The binder covers a patch of strands, loops and a short helical stretch on its target, a desulfoferrodoxin ferrous iron-binding domain-containing protein from Pinguiochrysidaceae. It is a 67-residue minibinder that lays two helices against this surface. All structures and outcomes here are computed, not measured.

Target sequence: MADSEVLAAIAAMEADNEVLTAEAPGPWAGKEGKHVPLLSLADGKASVVVPHGMDDSHFIQYIYIKNPDGDVVAAVEYKVGEMDGVAQGTLEVDTPEGAADLTPYAYCNEHGLWKGDSVAVA

Starting binder: SKARFNKYLAYYVKNKGKMTKDQQEQIFDILAEYMVLLKNAKSDAEYERLMQEFEAKMDAKFKLFLQ

Modelled complex:
């Protein structure tokens, strides 16, 4: 599911960043709309969209999904040089088995770590 | 509730591959704006008004981009 190098990078990033939400944006009030990840569970897929433009200087670097136990069950890393043709940061996987809420996260290289609303697996 | 917003999000996710980068950007700007506006709505009436605005904007974009 997730690459072990990406998981280690996410863990290191989480150690250095507070988790922000639409309700608690910390130093980035006004940035919520473009940074809060949006999770869709449909057609057997878990899809995260971060409504943020992507360029090498300012981009969504990590997108990931946690289960209720706090495990990262899906992740992607975007890297400098990968932004051509990319309209937005996305992550899509088959919906993990188990009837549990899934929670999306996104890290912006300039505006920090954001948590979106949990969505119940039907 | 979130069900109406989430219906449009799921439809976008399903169809975004049929859109250009510019078209995708126009859609997700609406998603970003209304995610915030709906969360901050101060009454059921304001929420319903904003939701109807959101739905109208999204319907118009999907009609234009997915013909």
């Amino acid at each position: 599911m997730a690459d072990s190098e990406v998981l280690a990078a996410i863990a290191a990033m989480e150690a250095d960043n507070e988790v922000l939400t639409a309700e608690a944006p910390g130093p980035w009030a006004g940035k919520e709309g473009k940074h809060v990840p949006l999770l869709s569970l449909a057609d057997g897929k878990a899809s995260v969209v971060v409504p943020h433009g992507m360029d090498d200087s300012h981009f969504i670097q990590y997108i990931y999904i946690k289960n209720p136990d706090g495990d990262v069950v899906a992740a992607v890393e975007y890297k400098v040089g990968e932004m051509d043709g990319v309209a937005q940061g996305t992550l899509e996987v088959d919906t993990p088995e188990g009837a549990a809420d899934l929670t999306p996260y996104a890290y912006c290289n300039e505006h920090g770590l954001w948590k979106g609303d949990s969505v119940a697996v039907a | 509730s979130k069900a109406r917003f989430n219906k449009y999000l799921a439809y976008y996710v399903k169809n975004k591959g049929k859109m250009t980068k510019d078209q995708q950007e126009q859609i997700f700007d609406i998603l970003a704006e209304y995610m915030v506006l709906l969360k901050n709505a101060k009454s059921d009436a304001e929420y319903e008004r904003l939701m109807q605005e959101f739905e109208a904007k999204m319907d118009a974009k999907f009609k234009l981009f997915l013909q």

Substitutions are always in the binder. Each mutant is made from and compared with the current lead, initially the starting design.

What is the call on A32P: keep, cut or indifferent? Cut; predicted binding worsens. Binder A32, in helix 2, rests against target G33 and P51. Proline keeps both contacts, but binder F5 loses its contact with target L38. Proline lacks the backbone NH that helical hydrogen bonding needs, so it may distort the helix and shift the binder.

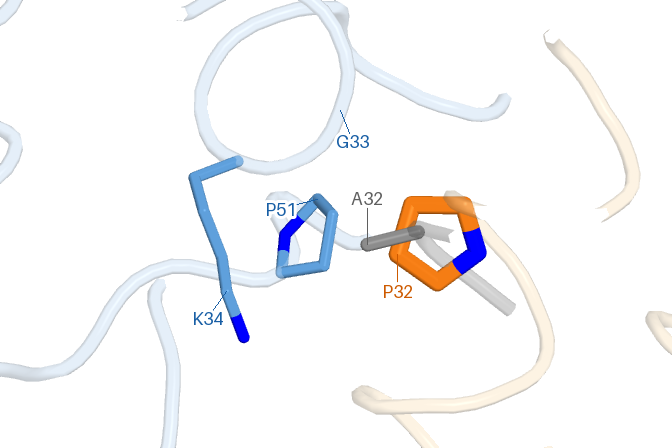
A32P beside target G33, K34 and P51, with the old side chain gray, the new one orange and target residues blue. Only one of the repeated predictions is pictured each time, with dashes for its possible hydrogen bonds; the text counts only contacts that most of the models share.

We need a binder at least as good as the current lead. Does N6Q clear that bar? Yes, and it is predicted to surpass it. In helix 1, N6 has no steady contact with the target, whereas Q6 hydrogen-bonds to the backbone of target L39. The extra methylene probably brings the amide within reach. N6Q is carried forward.

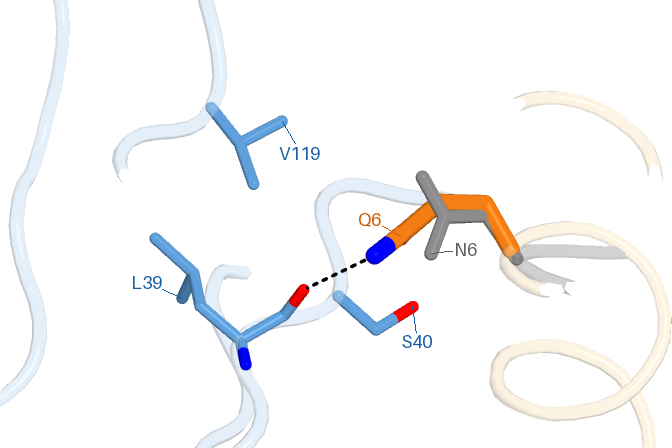
N6Q near target L39, S40 and V119.

True or false: would K16I cost the binder some binding? False; it gains in the prediction. The helix 1 lysine only grazes target Q88 and T90, and isoleucine is similarly peripheral, also brushing target V49. Elsewhere, binder Y12 gains packing against target V49, and binder M35 against target G33. The binder may settle better without the long, charged side chain, though the faint contacts at position 16 explain little. K16I joins the current lead.

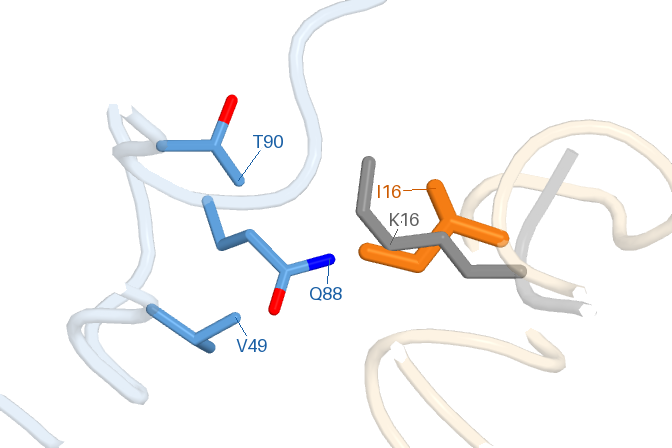
K16I near target V49, Q88 and T90.

Would swapping the current lead for the F28N and M35Y double mutant improve it? Yes, binding is expected to improve. In helix 2, F28 lies against target P51, H52, A87 and Q88. N28 still packs against target P51 and Q88, and adds hydrogen bonds to Q88 and the A87 backbone, which suggests that these loops suit a small polar group.

Farther along that helix, M35 touches target G33 and V36, while Y35 meets target V36, L38 and D117 and hydrogen-bonds to D117. Binder L9 and K21 gain contacts with target V49 and G85, respectively, and binder Y12 loses its packing against target V49 and Q88. This mutant alone cannot divide the credit. Both substitutions are carried forward.

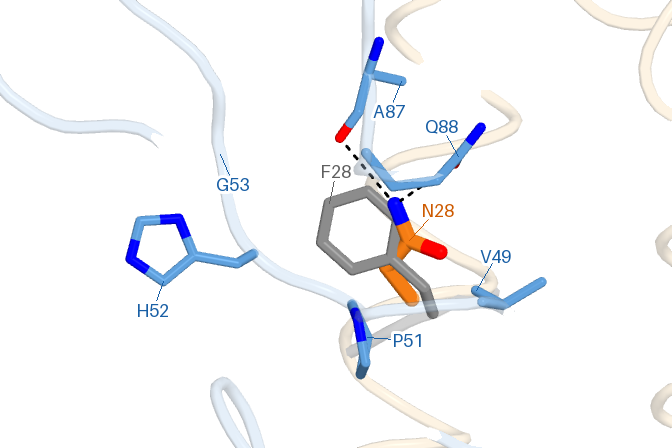
F28N among target P51, H52, A87 and Q88.

If A32T and K39H were the only differences from the current lead, would binding stay the same? No, it is predicted to fall sharply. Binder A32 now touches target G33, K34 and P51, and threonine loses P51. In helix 2, K39 forms salt bridges with target E23 and D117. The shorter, mostly neutral histidine touches target A22 and E23 but makes neither bridge. Binder V36 also parts from target E32. Either substitution could contribute, and both are dropped.

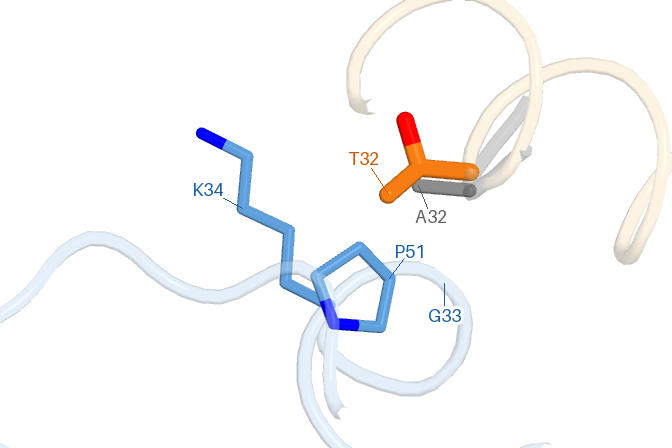
A32T beside target G33, K34 and P51.

Would K21S outcompete the current lead for the target? Plausibly not; the models look evenly matched. K21, early in helix 2, lies along the target loop at G85, V86 and A87. Serine trades that packing for a hydrogen bond to the backbone of target G85, which may compensate. The current lead keeps K21.

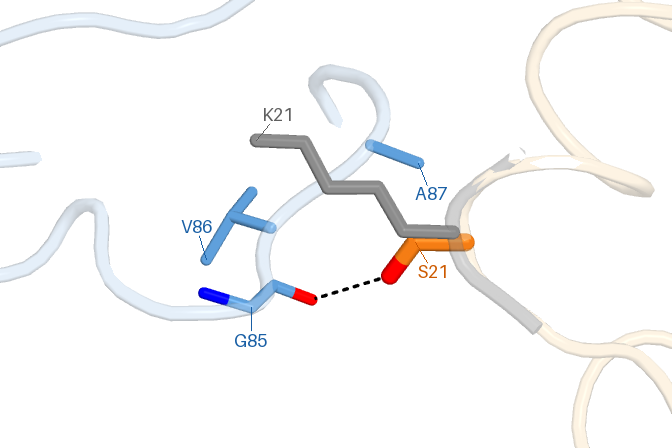
K21S beside target G85, V86 and A87.

Keep, cut or indifferent on Y35M? Indifferent; computed binding is flat. Restoring methionine gives up the hydrogen bond to target D117, but the side chain packs against target E32, G33, V36 and L38, and binder K2 gains a salt bridge with target D117. Since undoing M35Y makes little difference, F28N probably supplies the earlier gain. Y35 stays.

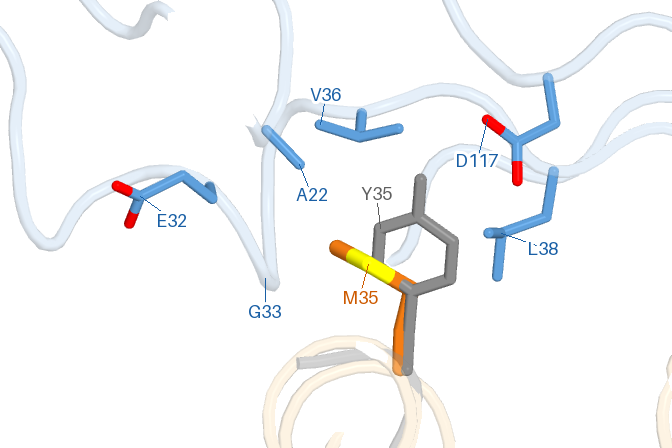
Y35M among target E32, G33, V36, L38 and D117.

Is Y12H at least as good as the current lead? Yes, its predicted binding matches. From helix 1, tyrosine and histidine each hydrogen-bond to target Q88, so either polar ring seems able to do the job. Y12 remains.

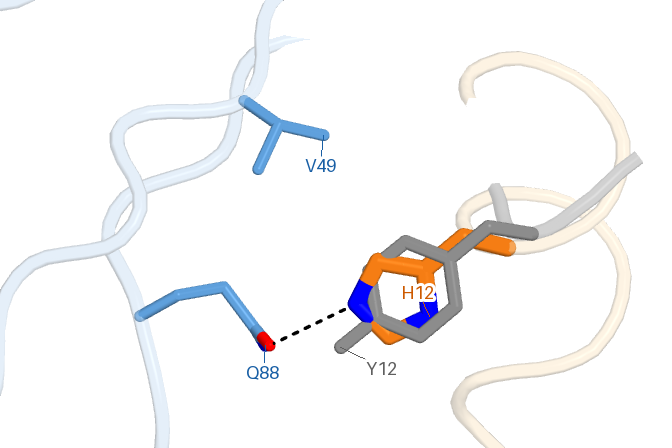
Y12H near target V49 and Q88.

I16T costs some binding: true or false? False; modelled binding is retained. Binder I16 skims target Q88 and T90, and threonine skims only Q88. The earlier benefit at this position may therefore come from removing lysine, or from the branched shape these replacements share, more than from hydrophobic contact. The current lead keeps I16.

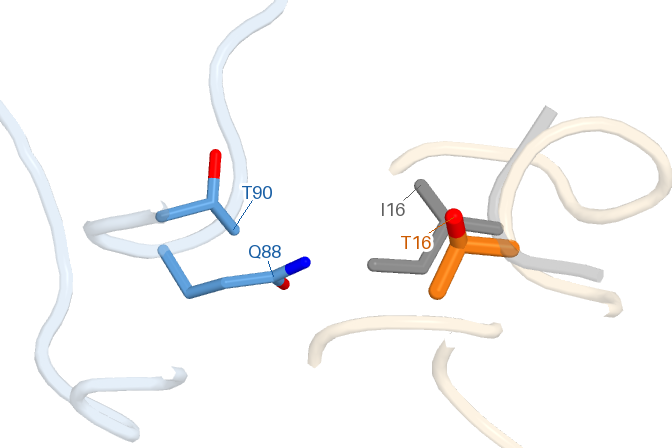
I16T near target Q88 and T90.

Would switching to Y35L improve on the current lead? No, the prediction is a sideways move. Leucine keeps the packing against target V36 and L38 but loses the contacts with target D117. Binder K2 picks up a salt bridge to that aspartate, and binder L31 settles against target L38. Tyrosine, methionine and leucine all cover target V36 and L38, suggesting that nonpolar coverage is this position's main job. Y35 is retained.

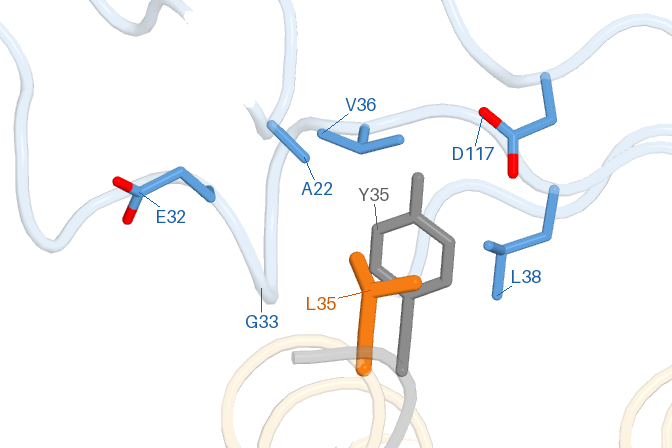
Y35L among target V36, L38 and D117.

With N28Q as the only difference, would binding remain the same? No, it is expected to decrease. Glutamine preserves the asparagine's contacts with target P51, A87 and Q88 and adds a hydrogen bond to the backbone of target H52. Binder Y12 also regains packing against target Q88. These contacts do not explain the loss, although a longer, more flexible side chain may be harder to accommodate. N28 stays.

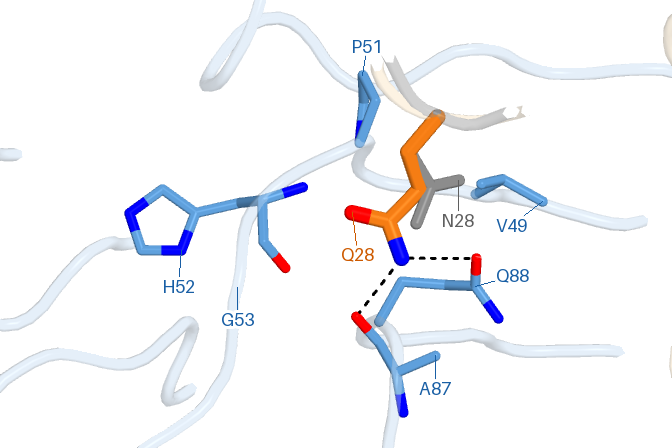
N28Q among target P51, H52, A87 and Q88.

Would a mutant carrying L9A and L31A outcompete the current lead? No, it is predicted to lose by a wide margin. L9, in helix 1, sits on target strand residues L38, S40 and V49, while L31, in helix 2, only brushes target L38. The mutant cannot be placed reliably on the target, so its contacts are unknown. Trimming both leucines probably removes hydrophobic support from the interface, the binder's own fold or both. Neither substitution is tested alone, and both leucines stay.

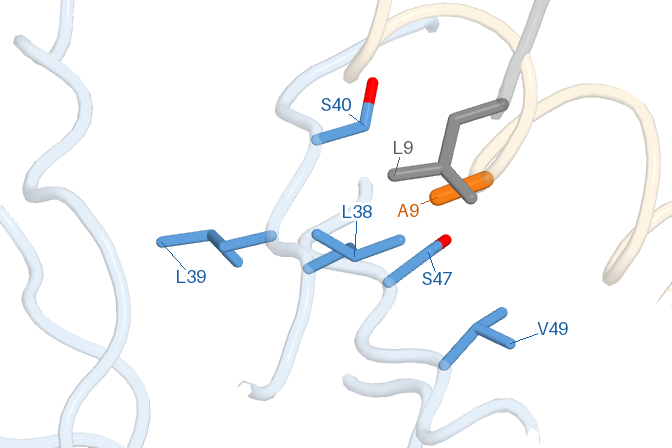
L9A near target L38, S40 and V49.

How would you call A32N: keep, cut or indifferent? Cut; binding weakens in the model. Like alanine, asparagine touches target G33, K34 and P51, and binder K2 gains a contact with target D117. No lost contact accounts for the result, but a larger polar group may fit poorly so close to the target. A32 remains.

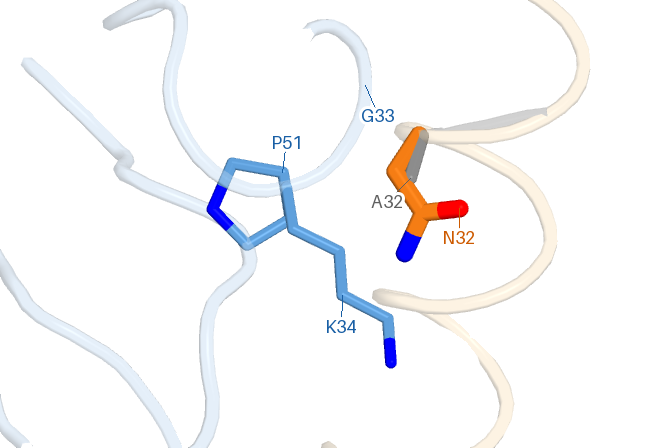
A32N beside target G33, K34 and P51.

Does K39Y meet the standard set by the current lead? Yes, the two are computed to bind about equally. Tyrosine gives up the salt bridges to target E23 and D117, but packs against target A22 and E23 and hydrogen-bonds to E23.

The rest of the interface shifts too. Binder K14 gains a salt bridge with target D43, and binder Y12 trades its hydrogen bond to target Q88 for packing against target V49. Binder L31 replaces F5 against target L38, and binder L9 leaves target V49. These changes may offset one another, so the lysine's salt bridges appear replaceable. K39 is retained.

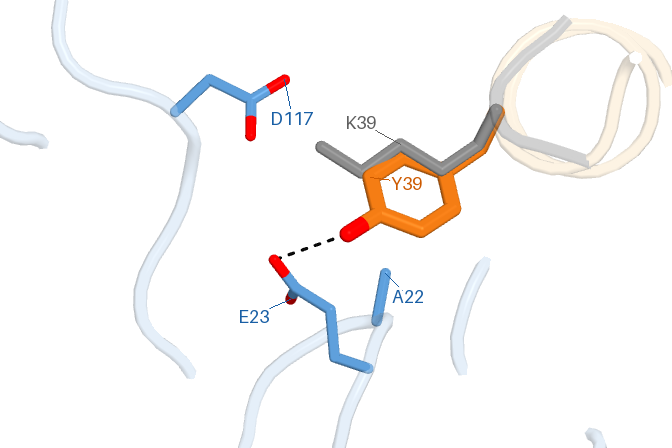
K39Y near target A22, E23 and D117.

True or false: does K2E sacrifice binding? False; predicted binding holds. At the start of helix 1, K2 makes only glancing contact with target D117 and S118, and glutamate has no steady partner. Tolerance of this charge reversal suggests that the K2 salt bridge seen in some models matters little. The current lead keeps K2.

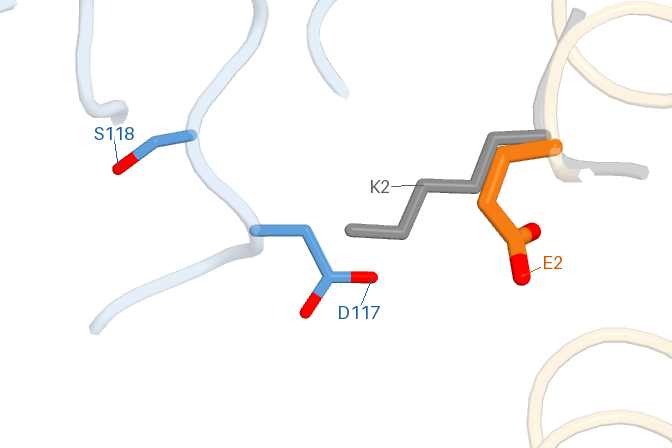
K2E near target D117 and S118.

Would adopting A32T alone improve the current lead? No, it is a predicted setback. Threonine keeps alanine's contacts with target G33, K34 and P51, but binder Y35 loses packing against target D117, as does binder K39 against target A22. The branched side chain may nudge helix 2 out of position. The loss is smaller than with A32T and K39H together, suggesting that histidine adds to the damage in that pair. A32 stays.

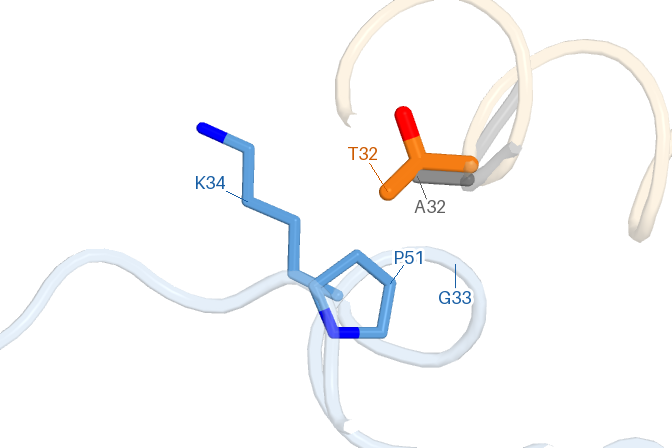
A32T alone beside target G33, K34 and P51.

The best design overall carries N6Q, K16I, F28N and M35Y. Its interface is modelled with confidence, and it is predicted to bind far better than the starting design.

Final binder: SKARFQKYLAYYVKNIGKMTKDQQEQINDILAEYYVLLKNAKSDAEYERLMQEFEAKMDAKFKLFLQ

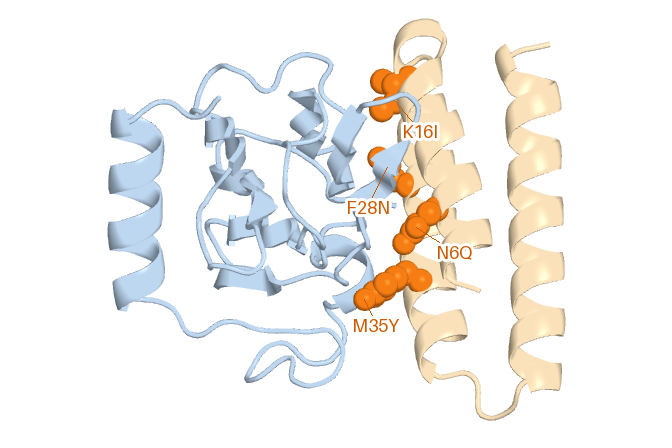
The final complex, with the target pale blue, the binder pale orange and side chains that differ from the start as orange spheres.

On binder helix 1, the predictions favor a nonpolar face, with F5, L9 and V13 covering the target strands around L38, S40, S47 and V49. Glutamine does better than asparagine at position 6, although the final model has it packing against target V119 instead of hydrogen-bonding to target L39. Binder position 12 accepts tyrosine or histidine as a partner for target Q88, and position 16 favors isoleucine or threonine over lysine.

On binder helix 2, they favor asparagine at 28, which joins binder Q24 in engaging target A87 and Q88, and a small alanine at 32 against target G33, K34 and P51. Binder position 35 takes tyrosine, methionine or leucine over target V36 and L38. Position 39 takes lysine or tyrosine facing target E23, and binder positions 2 and 21 tolerate the changes tried. The predictions argue against proline, threonine or asparagine at 32, glutamine and probably phenylalanine at 28, adding K39H to A32T, and trimming L9 and L31 to alanine together.